# Interface edits in an antibody Fv against ribosomal protein bS20

Target, bacterial small ribosomal subunit protein bS20: MATHKSALKRHRQNLKRRERNRQVKGGIRKGAKRVRMAVEAGDIELAQEWLAITIKRLDKAAEKGVIHKNNAARRKSRLTRLVNQAAAAQAQ

Starting Fv: VH: QVQLVQSGAEVKKPGASVKVSCKASGYTFTDYAINWVRQAPGQGLEWMGWISPGGGSTNYAQKVQGRVTMTADTSTSTAYMDLRSLRSDDTAVYYCARGGGIGGSFALDVWGQGTTVTVSS VL: DIVMTQTPLSLSVTPGQPASISCKSSQSFPELNSDNRQYWYLQKPGQPPQLLIYKASNRFSGVPDRFSGSGSGTDFTLKISRVEAEDVGIYYCMQLDVTLGTFGQGTKVEIK

A model of the two together, with the target as the first chain:
């Protein structure tokens, strides 16, 4: 039971990992909110810009293991569909 | 044919509230945001925020946050801006303007005629 | 806290001569194309503002081709190739997205 140095190192690494994950997930949430606000305001170009940013954040989060690949794919698909539907409606 | 028609001039005392209306016609009211912009006498334009009548979302400029409420009545195609706790520096012409849609951006492409609000003791 | 600074604040122009108005923002929108968030409006005497230019360089429907917008990032310019009497009024640049809108101070254009 005397792995004091190993336990301390593992604890510090866990705290860092939790904070990183929290920041990454916060960035995804903010991006998704910006997409939805832009769609609701009728600013489709802004919605497309935030969609691209948010897709990049989702892909990065999946690459780092912060979220599962399937979770990222579902979120990208739903946001992309939302923006595409709004763009099609506005063009009419 | 697209038109925004605003309510008439208002004179208020400090501390009171004012509610300005903006009636839309000639387009689908729920498809566009309504922005509010004011202009103090002899001054420039100041953006106050917007409402989406379709979704109900609002966003307010920091300077008026906490004192303004923007609403919309889809049955009458009318947007409202309610400004509370009026001060003399709220004296201005208040405009509504349609944003989004045509042009592919948040451009303010149609404006109301303006509503003069005078706040004096 | 974005500040839009227009120069000059006033122009007196001989009819038929060009006019140029500069608009500089204190910062760009983070992670966005600021050009897509930049607009020009004209307020003629006694009238509400009217849209001239959207997305920095696109003329709105019905705006004469003597008006042109240019620039990127934080520096934008409106040019009128030949000023006419109907062009008098106050010109405003603007940055606007769904979270924040800011107008410049305005540039008064008059005929001498």
């Amino acid at each position: 039971m005397a792995t004091h140095k190993s336990a301390l190192k593992r604890h510090r690494q866990n705290l860092k990992r939790r904070e990183r994950n929290r920041q990454v997930k916060g960035g995804i949430r903010k991006g998704a909110k910006r997409v939805r606000m832009a769609v609701e305001a009728g600013d489709i170009e802004l919605a497309q810009e935030w969609l691209a940013i948010t897709i990049k954040r989702l892909d990065k989060a999946a690459e780092k293991g912060v979220i599962h690949k399937n979770n990222a794919a579902r979120r990208k698909s739903r946001l992309t569909r939302l923006v595409n539907q709004a763009a099609a409606a506005q063009a009419q | 044919q697209v038109q925004l028609v605003q309510s008439g001039a208002e004179v208020k005392k400090p501390g009171a509230s004012v509610k300005v209306s903006c009636k839309a016609s000639g387009y689908t009211f729920t498809d566009y945001a309504i922005n509010w912009v004011r202009q103090a006498p002899g001054q420039g334009l100041e953006w106050m925020g917007w409402i989406s009548p379709g979704g109900g979302s609002t966003n307010y400029a920091q300077k008026v946050q906490g004192r303004v409420t923007m609403t919309a009545d889809t049955s009458t195609s009318t947007a409202y801006m309610d400004l509370r706790s009026l001060r003399s520096d709220d004296t201005a012409v208040y405009y509504c303007a349609r944003g989004g849609g045509i042009g592919g951006s948040f451009a303010l492409d149609v404006w109301g005629q303006g509503t003069t609000v005078t706040v004096s003791s | 806290d974005i500040v839009m600074t227009q120069t000059p604040l006033s122009l007196s122009v001989t009819p038929g001569q060009p006019a140029s108005i500069s608009c500089k923002s204190s910062q760009s929108f983070p992670e966005l194309n600021s050009d897509n968030r930049q607009y020009w409006y004209l307020q003629k005497p006694g009238q509400p503002p009217q849209l001239l230019i959207y997305k920095a360089s696109n003329r709105f429907s019905g705006v004469p081709d003597r008006f042109s917008g240019s620039g990127s990032g934080t520096d934008f310019t409106l040019k009128i190739s030949r000023v006419e009497a109907e062009d008098v009024g106050i010109y405003y640049c603007m940055q606007l997205d769904v979270t924040l809108g800011t107008f410049g101070q305005g540039t008064k254009v008059e005929i001498k």

The site is mostly helical. Target M37, A38, A41, L46, W50 and I53 provide nonpolar surface, E40, E45 and E49 are acidic, and K30, R34 and R57 are basic. Q90 and the loop residues G42 and D43 complete it. Numbering is sequential along each chain.

None of these binders has been made or assayed, so all structures and binding outcomes are predictions. Each mutant is compared with the parent sequence, the best design at that point.

## 1. Light-chain G101A

Light-chain G101, in CDR-L3, has no lasting contact with the target. Predicted binding is essentially unchanged with alanine, and the parent sequence stays. The added methyl group also finds no partner, which probably explains the tolerance.

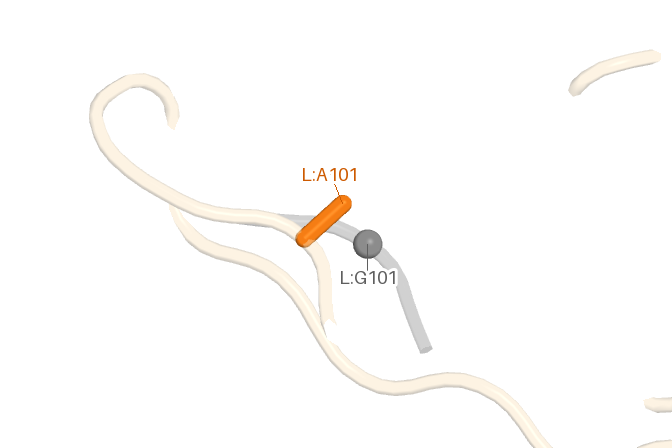
Light-chain G101A, with the old side chain gray and the new one orange; target residues, blue in other close-ups, are too distant to appear. The close-ups each come from a single predicted structure, whose polar contacts are dashed; the discussion ignores those that don't recur across predictions.

## 2. Light-chain T99Y

Light-chain T99, in CDR-L3, rests against target R34. The tyrosine mutant is a better predicted binder and becomes the parent sequence. Tyrosine touches both R34 and M37, while light-chain E31 and N36 gain contact with target I53 and E45, respectively. The broad ring may cover this helical surface more fully.

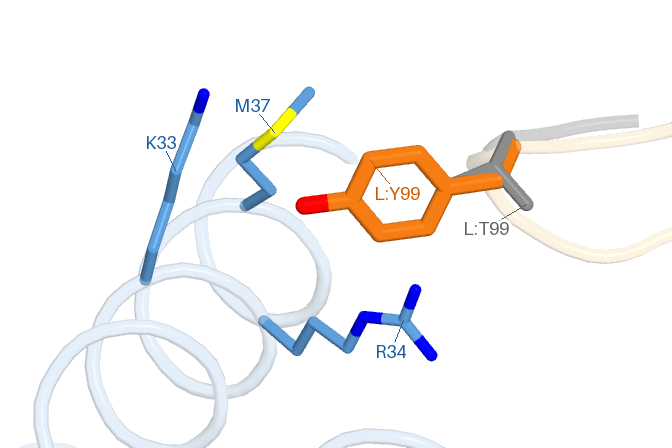
Light-chain T99Y with target K33, R34 and M37.

## 3. Heavy-chain G101K

Heavy-chain G101, in CDR-H3, shares a backbone-to-backbone hydrogen bond with target G42. Lysine gives a poorer predicted binder and is dropped. It only grazes target G42 and Q90, and the hydrogen bond disappears. New contacts from CDR-L3 apparently fail to compensate for that loss.

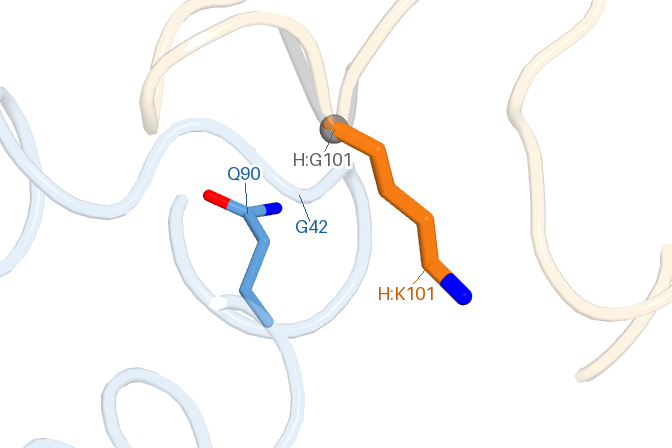
Heavy-chain G101K with target G42 and Q90.

## 4. Light-chain L32V

Light-chain L32, in CDR-L1, lies against target L46, E49 and W50. With valine the Fv is a better predicted binder, and the edit is carried forward. The smaller side chain meets the same residues. Nearby, light-chain E31 shifts from target I53 to W50 and light-chain N36 loses target E45, while heavy-chain W50 gains target E40. These exchanges do not clearly explain the improvement.

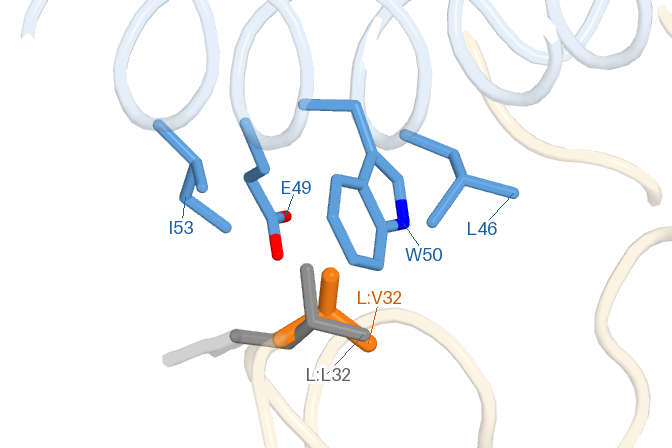
Light-chain L32V with target L46, E49, W50 and I53.

## 5. Heavy-chain G54K and T58A, light-chain Y99T

In CDR-H2, heavy-chain G54 has no persistent partner and T58 brushes target M37. Light-chain Y99 covers target R34 and M37. The combination is neither a better nor a poorer predicted binder and is not adopted.

Neither new heavy-chain residue engages the target, while light-chain T99 keeps both of the tyrosine's partners. The ring may be dispensable here, although the edits could be offsetting one another.

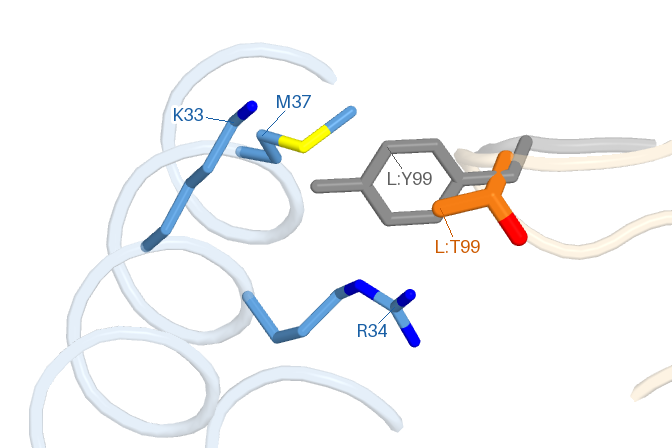
Light-chain Y99T with target K33, R34 and M37.

## 6. Heavy-chain G101Q and F106Y, light-chain Y99T

In the parent's CDR-H3, heavy-chain G101 now only skims target G42 and Q90, and F106 sits against target A41 and D43. Light-chain Y99 contacts target R34 and M37. A better predicted binder results, and all three edits enter the parent sequence.

Heavy-chain Q101 lies against target Q90 and hydrogen-bonds to it, heavy-chain Y106 meets target G42 and D43, and light-chain T99 retains R34 and M37. Pairing two amides, each able to donate and accept hydrogen bonds, is a plausible benefit, but no edit can be credited alone.

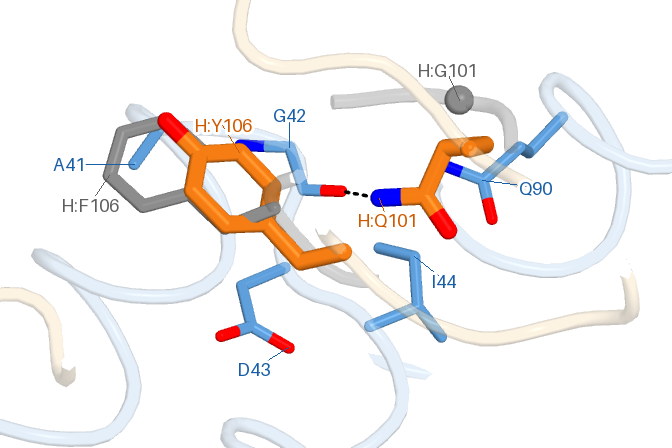
Heavy-chain F106Y and G101Q with target A41, G42, D43, I44 and Q90.

## 7. Light-chain N36D

Light-chain N36, in CDR-L1, hydrogen-bonds to target E49. Aspartate makes the Fv a poorer predicted binder, so asparagine stays. The new carboxylate sits close to target E45 and E49. Since size hardly changes, charge repulsion and the loss of a hydrogen-bond donor are the likely causes.

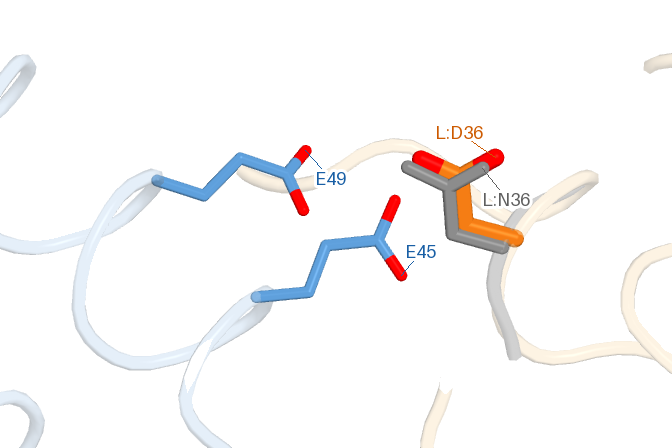
Light-chain N36D with target E45 and E49.

## 8. Light-chain V32L

Light-chain V32 touches target L46, E49 and W50. Restoring leucine leaves predicted binding about level, and the parent sequence keeps valine. Leucine still reaches L46 and W50. The advantage of valine in mutant 4 thus seems to depend on the surrounding sequence.

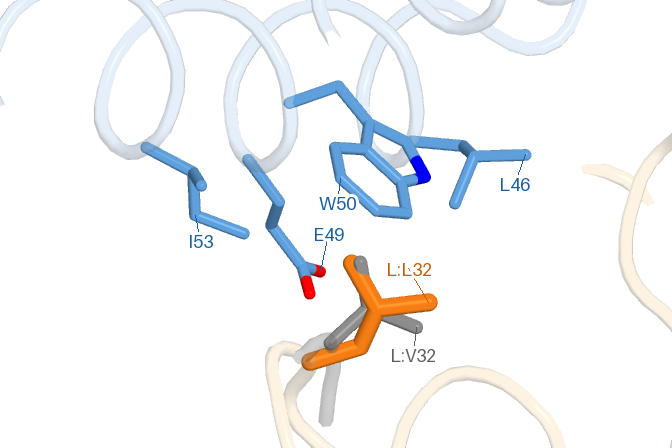
Light-chain V32L with target L46, E49, W50 and I53.

## 9. Heavy-chain Q101N

Heavy-chain Q101 leans on target Q90 and hydrogen-bonds to it. The asparagine mutant is a comparable predicted binder, and glutamine is retained. Both interactions survive the shortening, suggesting that the amide matters more than its exact reach.

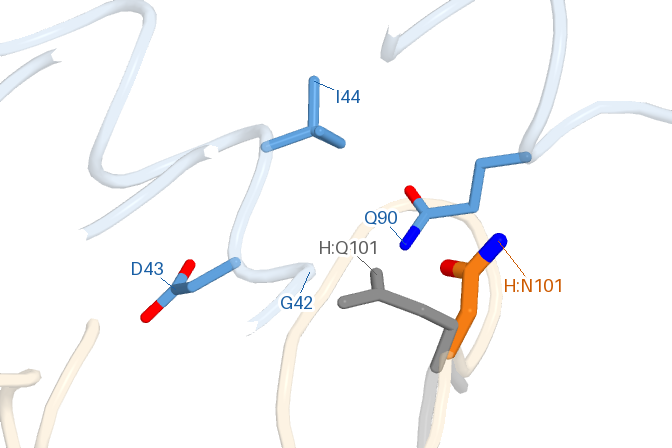
Heavy-chain Q101N with target G42, D43, I44 and Q90.

## 10. Heavy-chain Q101W, light-chain E31Q and N33Y

Heavy-chain Q101 hydrogen-bonds to target Q90. In CDR-L1, light-chain E31 forms salt bridges with target K30 and R57 and touches W50, while the light-chain N33 backbone bonds to target E49. This mutant is a far poorer predicted binder and is discarded.

Tryptophan contacts Q90 without a hydrogen bond, and neither new light-chain residue holds a steady contact. Losing these polar interactions together probably accounts for the drop, though their shares cannot be separated.

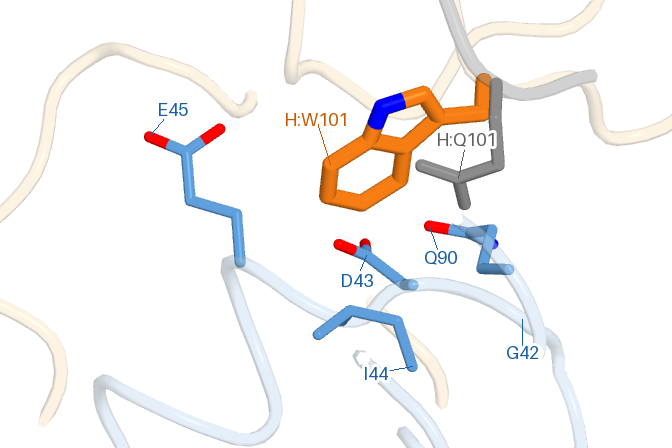
Heavy-chain Q101W with target G42, D43, I44, E45 and Q90.

## 11. Heavy-chain A33V and Y106M, light-chain V32L

Heavy-chain A33, in CDR-H1, abuts target A41, and heavy-chain Y106 covers target G42 and D43. Light-chain V32 meets target L46, E49 and W50. Together the edits yield a much poorer predicted binder, and the parent sequence stands.

Heavy-chain V33 and M106 both touch target A41, with methionine also reaching D43. Light-chain L32 contacts target L46, W50 and I53, and light-chain E31 loses its salt bridge to target K30. Because V32L alone is neutral, the heavy-chain edits are the likelier cause, perhaps through crowding around A41.

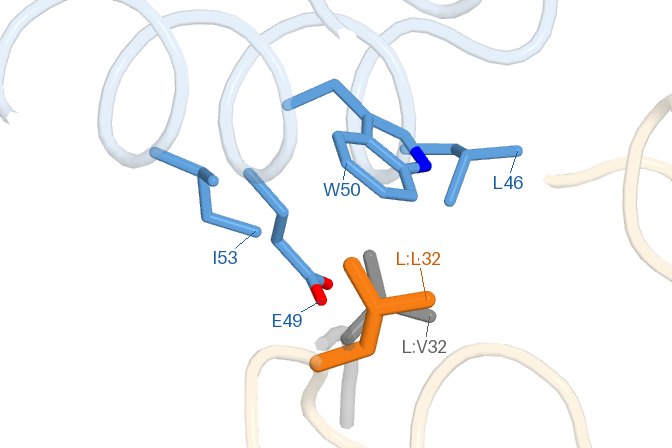
Light-chain V32L with target L46, E49, W50 and I53.

## 12. Heavy-chain S105N and Y106W, light-chain R37A

In CDR-H3, heavy-chain S105 has glancing contact with target E45, and Y106 rests on target G42 and D43. Light-chain R37, in CDR-L1, lies along target L46 and forms a salt bridge with E49. The result is a far poorer predicted binder, and no edit is kept.

The mutant cannot be placed reliably on the target, so its contacts are unknown. Removing a positive charge beside the acidic patch could contribute, as could the bulk of tryptophan.

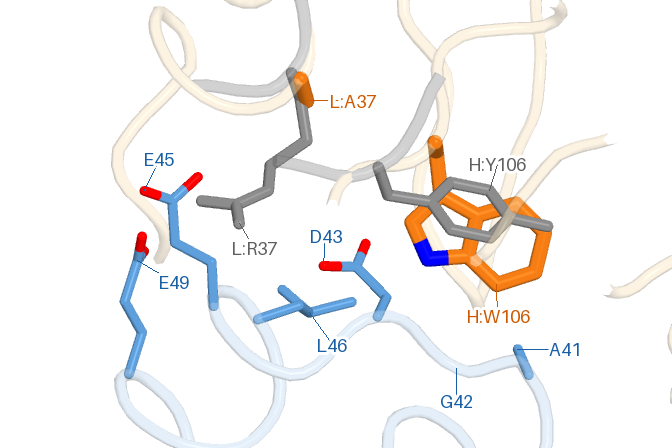
Heavy-chain Y106W and light-chain R37A, overlaid on the parent's pose, with target A41, G42, D43, E45, L46 and E49.

## 13. Heavy-chain Y106F, light-chain N36D and K55R

Heavy-chain Y106 contacts target G42 and D43, light-chain N36 hydrogen-bonds to target E49, and light-chain K55, in CDR-L2, forms a salt bridge with target E45. The edited Fv is a poorer predicted binder and is set aside.

Phenylalanine and arginine preserve their predecessors' contacts, whereas aspartate again faces target E45 and E49. Given mutant 7, repulsion is the simplest explanation.

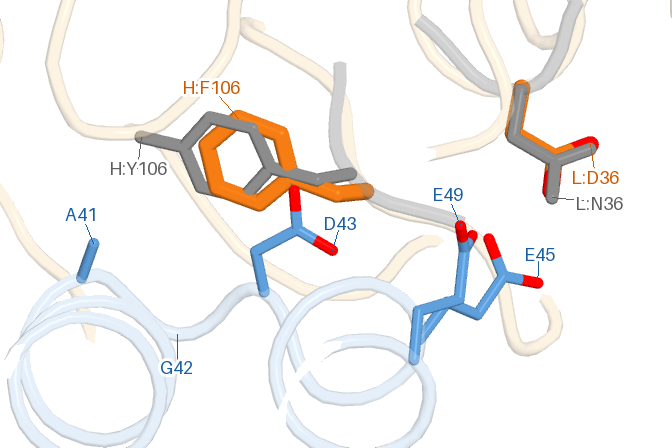
Heavy-chain Y106F and light-chain N36D with target A41, G42, D43, E45 and E49.

## 14. Heavy-chain S52H, light-chain E31S and N33R

Heavy-chain S52, in CDR-H2, hydrogen-bonds to the backbone of target E40. Light-chain E31 pairs with target K30 and R57 and touches W50, and the light-chain N33 backbone bonds to target E49. Replacing all three produces a poorer predicted binder, leaving the parent sequence in place.

Histidine touches target E40 and A41 but lacks the hydrogen bond, and heavy-chain S57 loses its own bond to E40. Light-chain S31 keeps target W50 but trades the salt bridges for a hydrogen bond to R57. Light-chain R33 preserves the backbone bond, so the cost may lie mainly with the other two edits.

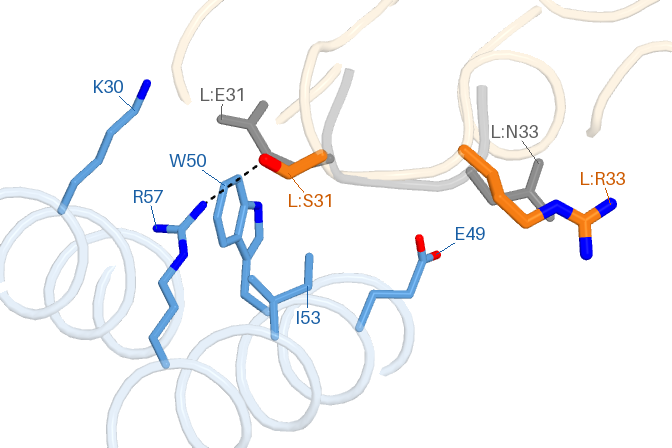
Light-chain E31S and N33R with target K30, E49, W50, I53 and R57.

## 15. Heavy-chain A33V

Heavy-chain A33 sits against target A41. Valine alone gives a poorer predicted binder and is not retained. It touches the same residue, so the contacts offer no direct explanation. A branched side chain may fit less comfortably here, consistent with mutant 11.

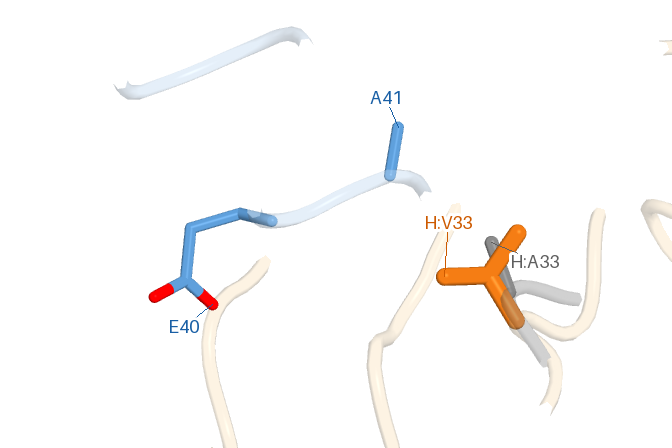
Heavy-chain A33V with target E40 and A41.

## Final design

Mutant 6 is the best overall and a far better predicted binder than the starting Fv, with a confidently modelled interface. It carries heavy-chain G101Q and F106Y and light-chain L32V, while light-chain position 99 has returned to threonine.

Final sequence: VH: QVQLVQSGAEVKKPGASVKVSCKASGYTFTDYAINWVRQAPGQGLEWMGWISPGGGSTNYAQKVQGRVTMTADTSTSTAYMDLRSLRSDDTAVYYCARGGQIGGSYALDVWGQGTTVTVSS VL: DIVMTQTPLSLSVTPGQPASISCKSSQSFPEVNSDNRQYWYLQKPGQPPQLLIYKASNRFSGVPDRFSGSGSGTDFTLKISRVEAEDVGIYYCMQLDVTLGTFGQGTKVEIK

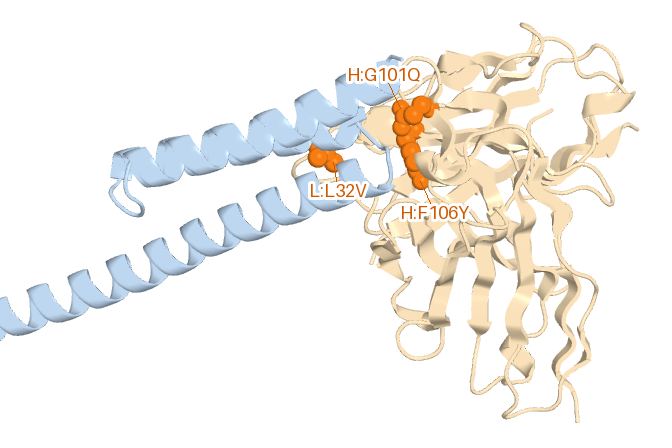
The final complex, with the target pale blue, the binder pale orange and side chains that differ from the start as orange spheres.

## What the predictions favor

On the light chain, the predictions favor complementary charge. Acidic E31 faces target K30 and R57, while basic R37 and K55, neutral N36 and the N33 backbone serve target E45 and E49. Valine or leucine at light-chain position 32 covers target L46 and W50. Light-chain V98, with threonine or tyrosine at 99, covers the surface around target M37.

On the heavy chain, they favor small A33 alongside W50 at target A41, and serines at 52 and 57 for hydrogen bonds to target E40. The preferred CDR-H3 combines an amide at 101 for target Q90 with tyrosine, or possibly phenylalanine, at 106 over target G42 and D43.

Single edits argue against aspartate at light-chain 36, lysine at heavy-chain 101 and valine at heavy-chain 33. Combined edits argue, less conclusively, against removing the charges of light-chain E31 or R37, enlarging heavy-chain S52, or placing tryptophan at heavy-chain 101 or 106.